An arginine flanked by histidines and greasy side chains marks this site on a bacterial PTS EIIA type-2 domain-containing protein. Facing it is a helical minibinder of 89 residues.

Target sequence: MELADFLTKEQVVTDLKASDRWEAIEELIGLLVDSGQIKPDHREAIVSIVKKRETSMSTGIGFGIGIPHASSDLIDNVTGAFGRSKDGVNFDALDNQPVNLVMLFLVPQGQFQKHLHTLAKIAKMLHKKEFRKSLEEAEDAAEMYQIIRSSQES

Starting binder: PPPSSLNDILDEVDRVMKEEGYSEEERDFVNDFAIALYLLFEDAGGRVAKEKIERIAEREKRKLREAGFDLDEIIDYVVYLIVELFKNQ

Folding the sequences together gives this model.
Amino acid sequence: MELADFLTKEQVVTDLKASDRWEAIEELIGLLVDSGQIKPDHREAIVSIVKKRETSMSTGIGFGIGIPHASSDLIDNVTGAFGRSKDGVNFDALDNQPVNLVMLFLVPQGQFQKHLHTLAKIAKMLHKKEFRKSLEEAEDAAEMYQIIRSSQES
Amino acid sequence: PPPSSLNDILDEVDRVMKEEGYSEEERDFVNDFAIALYLLFEDAGGRVAKEKIERIAEREKRKLREAGFDLDEIIDYVVYLIVELFKNQ
């Protein structure tokens, strides 16, 4: 599964307001509600599930990358939201550095193996320095989305 | 046999953890650590000082224990597999 398979430009934000991982999770789930990916009635439950996973162990894997994630029976198809923070988000990341790129990733319950390999693919892609630089330089969500979409062709 | 890719390591560790009765939550935590450690090695050109590896692994073990999870042996196994991967490249 490729990152662009479950994102649209409406699921991308170029200026995350969040200062910490909890706010980032809320902001990105709010984006999914606003873009129609998550029902408003499910917002609070999904926020709770993602925060619970994040509370157990940080999903800040280093290199300015955070991948908050969860599985839920409220999710019918894999979905996600992507955000850039120029100021950085306090994520308690493995390398103790702030996170500038946050990829929220939600999967249906019972798809654990797909979950593992997709997380690895997302992390490896975001780790590429040229890719991160392009995302940092993007002017708006449409450009950022096109950068993400184009990366699938290499 | 030595692993040939990150996905080989993730699959091997998950197989071992399932056989030993670890929960999906515990397997998810270990998966995240394996990915992070792999990227650290890749970023460093496949060479990471032993002391740095030990400090990172011990910190992860402590954070997991504070969260209520005893994954010390699995974390050590992940470290071993990642080191082996980059020795053979």
């Amino acid at each position: 599964m490729e990152l662009a398979d479950f994102l649209t430009k409406e699921q991308v934000v170029t200026d995350l307001k969040a200062s910490d991982r909890w706010e980032a999770i809320e902001e990105l789930i709010g984006l999914l509600v606003d873009s129609g990916q998550i029902k408003p009635d499910h917002r609070e439950a999904i926020v709770s599930i993602v925060k619970k996973r994040e509370t157990s162990m940080s999903t800040g894997i280093g290199f300015g990358i955070g991948i908050p994630h969860a599985s839920s029976d409220l999710i019918d198809n894999v979905t996600g939201a992507f955000g850039r923070s120029k100021d950085g988000v306090n994520f308690d990341a493995l390398d103790n550095q702030p996170v500038n790129l946050v990829m929220l990733f939600l999967v249906p319950q019972g798809q654990f193996q797909k979950h593992l390999h997709t997380l690895a693919k997302i992390a490896k892609m975001l780790h590429k320095k040229e890719f991160r630089k392009s995302l940092e330089e993007a002017e708006d969500a449409a450009e950022m989305y096109q950068i993400i979409r184009s990366s699938q062709e290499s | 046999p030595p692993p040939s890719s990150l996905n080989d390591i993730l699959d091997e560790v998950d197989r071992v953890m399932k056989e030993e009765g670890y929960s999906e939550e515990e397997r998810d935590f270990v998966n995240d650590f394996a990915i992070a450690l792999y990227l650290l090695f890749e970023d460093a050109g496949g060479r990471v000082a032993k002391e740095k590896i030990e400090r990172i692994a011990e910190r992860e073990k402590r954070k997991l224990r504070e969260a209520g999870f005893d994954l010390d042996e699995i974390i050590d196994y992940v470290v071993y597999l990642i080191v082996e991967l980059f020795k053979n490249q």

All structures and binding effects here come from computation, and none from experiment.

The arginine is target R53, and the binder's second helix runs across it, with the first and third helices on either side. Each mutant carries edits to the binder and is compared with the reference, the best design so far, which is initially the starting binder.

Problem: What do L10K, F29N and R59V do together?

Solution: Predicted affinity is far lower. In the reference, binder F29 rests against target R53, S56 and M57, while L10 and R59 only graze the target. The mutant cannot be placed reliably, so its contacts are unknown and no single edit can be blamed.

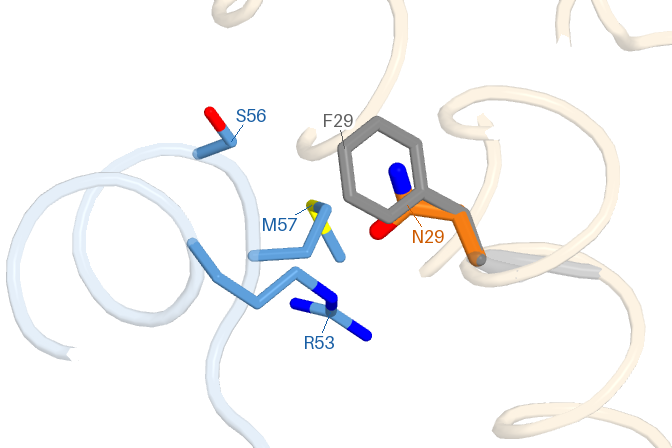
F29N, laid onto the reference pose, with the old side chain in gray, the new one in orange and target R53, S56 and M57 in blue. Throughout, dashed lines are the polar contacts of just the one model drawn; a bond that most other predictions lack is treated as absent in the text.

Problem: How does a mutant with N7W, F29Q and N31V fare?

Solution: It has lower predicted affinity. Binder W7 extends beyond target H117 to A120 and K121, and V31 adds target F112 to its contact with L116. Binder Q29 hydrogen-bonds to target R53 and S56 but leaves M57. Losing that nonpolar contact may outweigh the gains, though the edits cannot be separated.

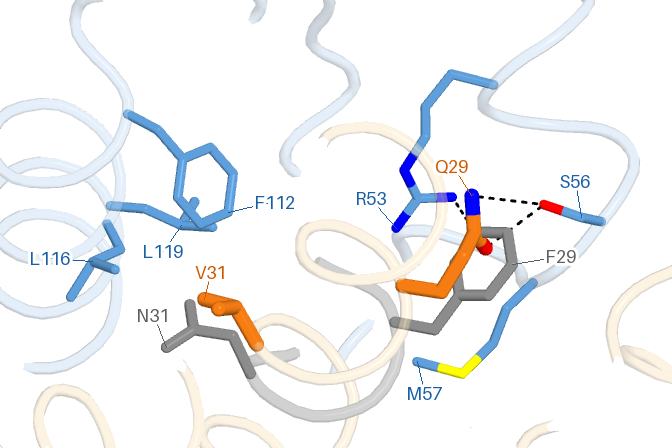
F29Q and N31V beside target R53, S56, M57, F112 and L116.

Problem: What happens with L39H alone?

Solution: Predicted affinity drops a long way. On the second helix, binder L39 nestles among target F63, A123, K124 and H127. Histidine keeps only K124 and H127, and binder L6 also loses K124. A flat, polar ring probably fits this partly greasy patch less well than leucine.

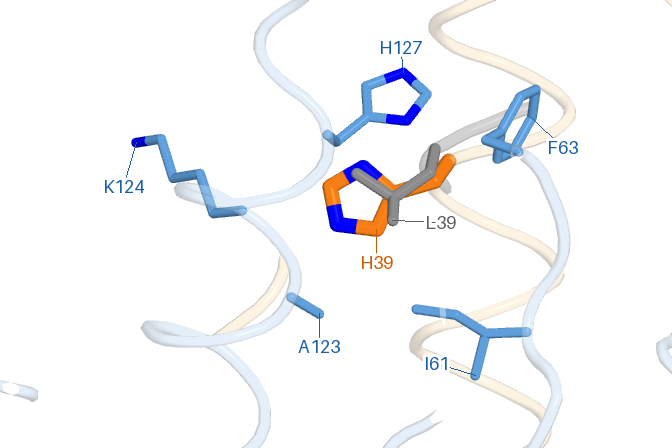
L39H among target F63, A123, K124 and H127.

Problem: What about Y38Q, R59F and L64I?

Solution: The result is much lower predicted affinity. Binder Q38 gives up a faint contact with target K124, F59 settles against target L94, and I64 stays with target M57. Elsewhere, binder E42 gains a salt bridge to target K124, while binder L6 and I35 lose target K124 and L119, respectively. These mixed changes do not clearly explain the drop.

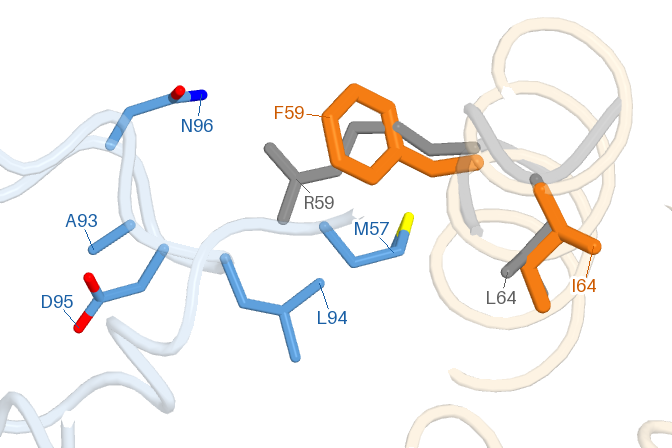
R59F and L64I near target M57, A93, L94 and N96.

Problem: Does F29L change anything?

Solution: Predicted affinity is about the same, so the reference stays. Leucine touches target R53, S56 and M57 just as phenylalanine does, suggesting that this position does not need an aromatic ring.

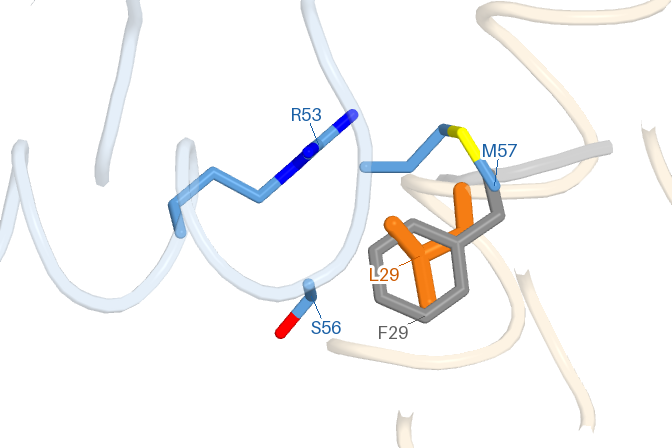
F29L against target R53, S56 and M57.

Problem: Where do N7Q, A36W and E42Y lead?

Solution: They lead to far lower predicted affinity. Binder Q7 adds a hydrogen bond to target H117, and Y42 leans more firmly on target H127. Binder W36 keeps alanine's contact with target I61, bonds to its backbone and reaches L94. However, binder L6 leaves target K124, and binder K63 loses its salt bridge to target D92. The added bulk may disturb the fit elsewhere.

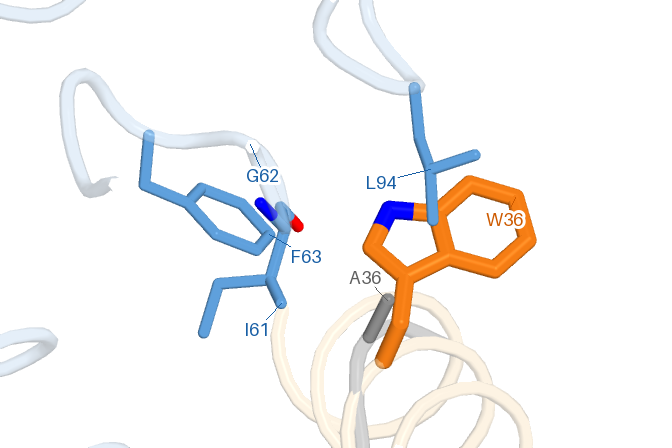
A36W beside target I61, G62, F63 and L94.

Problem: What is the effect of D43W?

Solution: Predicted affinity is lower. Both aspartate and tryptophan lie against target F63, so the large ring finds no new partner. The contacts offer no clear reason for the loss.

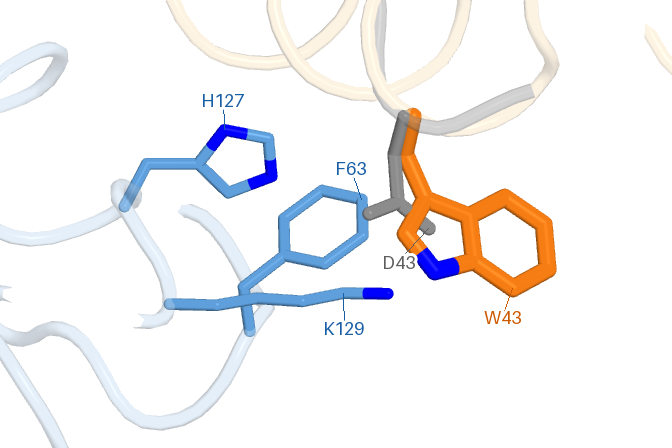
D43W near target F63, H127 and K129.

Problem: How does the binder respond to L39G?

Solution: Its predicted affinity is much lower. Glycine only brushes target F63 and H127 and loses A123 and K124, while binder I35 slips off target L119. Removing the side chain likely leaves a gap, and glycine may also loosen the helix.

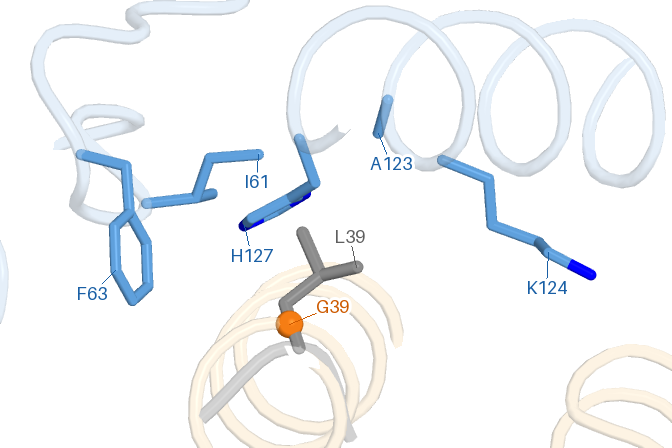
L39G opposite target F63, A123, K124 and H127.

Problem: What comes of E42Q?

Solution: Predicted affinity is essentially unchanged, and the edit is not kept. Binder E42 only skims target H127, and glutamine makes no lasting contact, so this charge seems to contribute little.

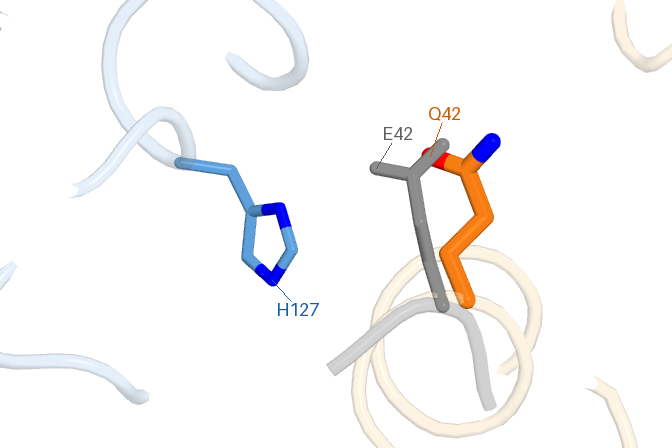
E42Q near target H127.

Problem: How do D11N, D28L and N31H work in combination?

Solution: Together they lower predicted affinity. Binder D11's hydrogen bond to target H117 disappears. Binder L28 still touches target H69 and H115, but lacks aspartate's hydrogen bonds to them and its salt bridge to R53. Position 31 stays against target L116. The lost polar contacts are a plausible cause, though this mutant cannot show which matter.

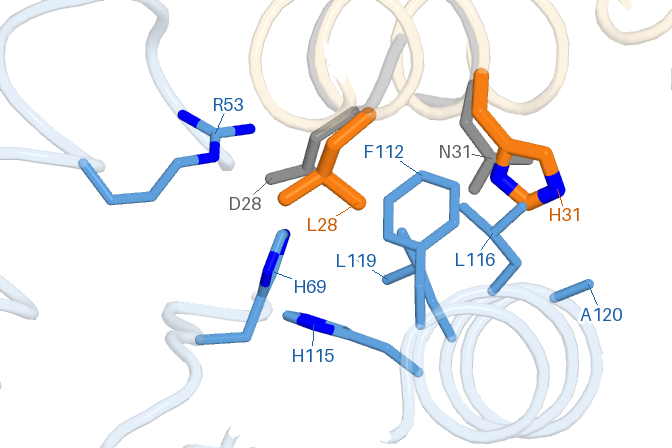
D28L and N31H with target R53, H69, H115 and L116.

Problem: What does D28I do by itself?

Solution: Predicted affinity holds roughly level, leaving the reference in place. Isoleucine keeps target F112 but gives up the polar links to R53, H69 and H115. New hydrogen bonds from binder E24 to target S71 and Q109 may compensate. Losing D28's bonds is therefore unlikely to be the whole explanation for the previous mutant.

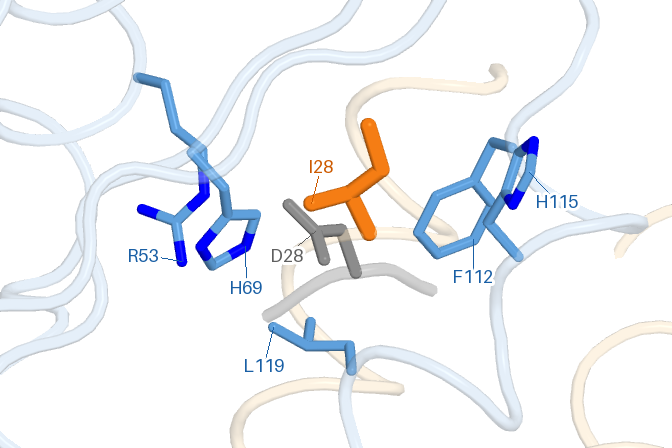
D28I with target R53, H69, F112 and H115.

Problem: What follows from N7F, D28V and A36L?

Solution: There is little change in predicted affinity, and nothing is carried forward. Binder V28, like I28, keeps only target F112. Binder F7 spreads over target H117, A120 and K121, while position 36 trades target I61 for L94. Gains and losses may cancel.

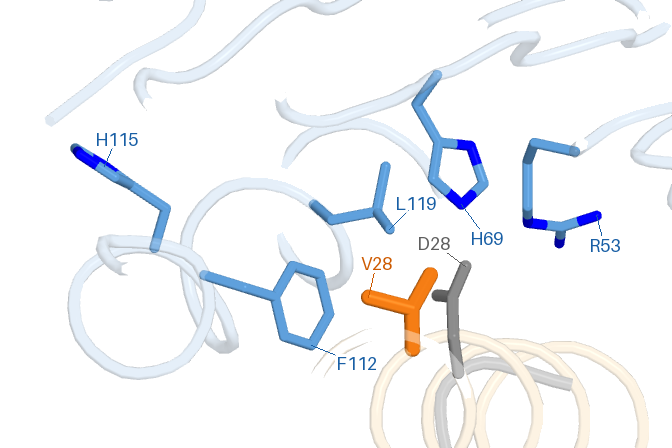
D28V with target R53, H69, F112 and H115.

Problem: What happens when F29V, D32Y and L39Q are combined?

Solution: Predicted affinity stays about even, so the reference remains. Binder V29 loses target S56, and Q39 retains only target H127. Binder Y32 gives up the salt bridge to target R53 but lies along M57, T59, I61, I67 and H69, bonding to the T59 backbone. Given the other results at position 39, tyrosine may be offsetting a cost there, although no mutant isolates it.

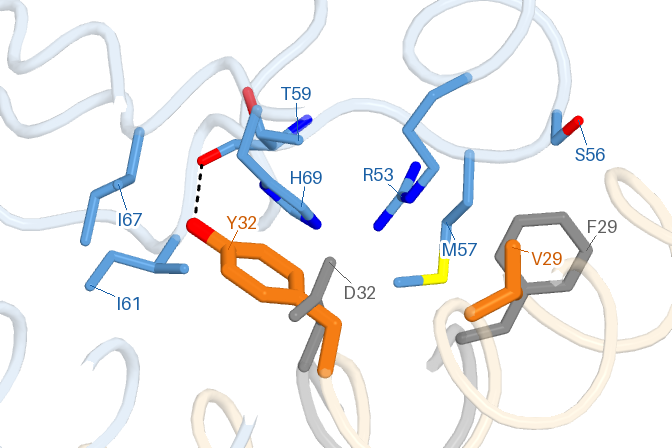
D32Y and F29V among target R53, M57, T59, I61, I67 and H69.

Problem: How does E60I compare?

Solution: Predicted affinity is higher, and this mutant becomes the reference. On the third helix, binder E60 lies against target M57, whereas isoleucine meets target L94. Binder F33 and K63 also close in on L94. Replacing a charge between nonpolar side chains plausibly completes a hydrophobic cluster, outweighing K63's lost salt bridge to target D92 and binder D43's lost contact with target F63.

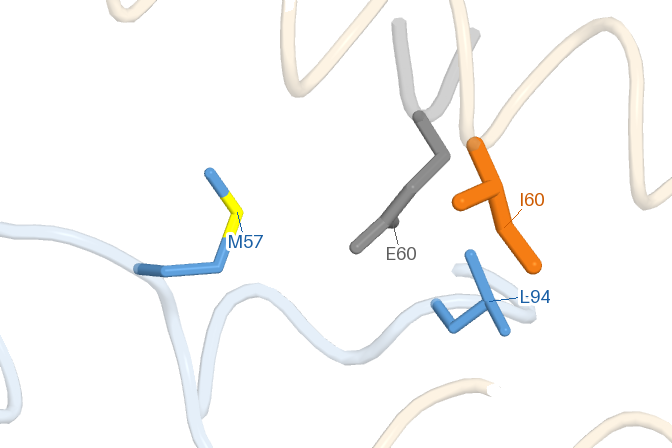
E60I beside target M57 and L94.

Problem: With I60 in place, what do D8E, D32T and A67N do?

Solution: They give higher predicted affinity and are all kept. Binder T32 replaces the salt bridge to target R53 with a hydrogen bond and adds contact with M57. Binder N67 bonds to the backbone of target S56, which alanine hardly reaches. Position 8 has no stable target contact either way. Elsewhere, binder R59 gains a salt bridge to target D92, while binder E25 and D28 lose hydrogen bonds to target S56 and H115, respectively. The contacts point to T32 and N67, but the credit belongs to the set.

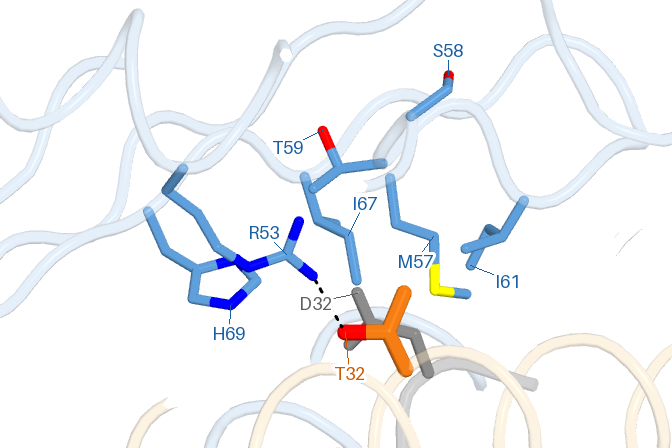
D32T with target R53, M57, T59, I61 and H69.

This mutant is the best design overall. It carries D8E, D32T, E60I and A67N, with a confidently modelled interface and far higher predicted affinity than the start.

Final binder: PPPSSLNEILDEVDRVMKEEGYSEEERDFVNTFAIALYLLFEDAGGRVAKEKIERIAERIKRKLRENGFDLDEIIDYVVYLIVELFKNQ

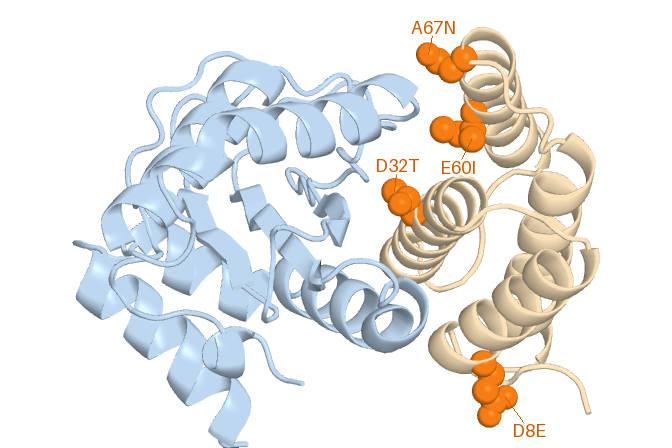
The final complex, with the target in pale blue, the binder in pale orange and the side chains changed from the start as orange spheres.

The predictions favor a second helix that lays nonpolar side chains along the target: leucine at 39 among target F63, A123, K124 and H127, I35 against target L119 and A120, and phenylalanine or leucine at 29 beside target M57. Binder D28 and T32 supply polar partners for target R53, although isoleucine also serves at 28. On the first helix, N7 and D11 hold target H117.

On the third helix, the favored side chain at 60 is a hydrophobic one, isoleucine, between target M57 and L94. Polar neighbours flank it, with R59 reaching target D92 and N67 reaching target S56.

The clearest edits to avoid are histidine or glycine at 39 and tryptophan at 43. Polar residues at 29 and tryptophan at 36 are also suspect, though they appear only alongside other edits. Added contacts alone do not ensure higher predicted affinity, so weigh each against what the rest of the interface loses.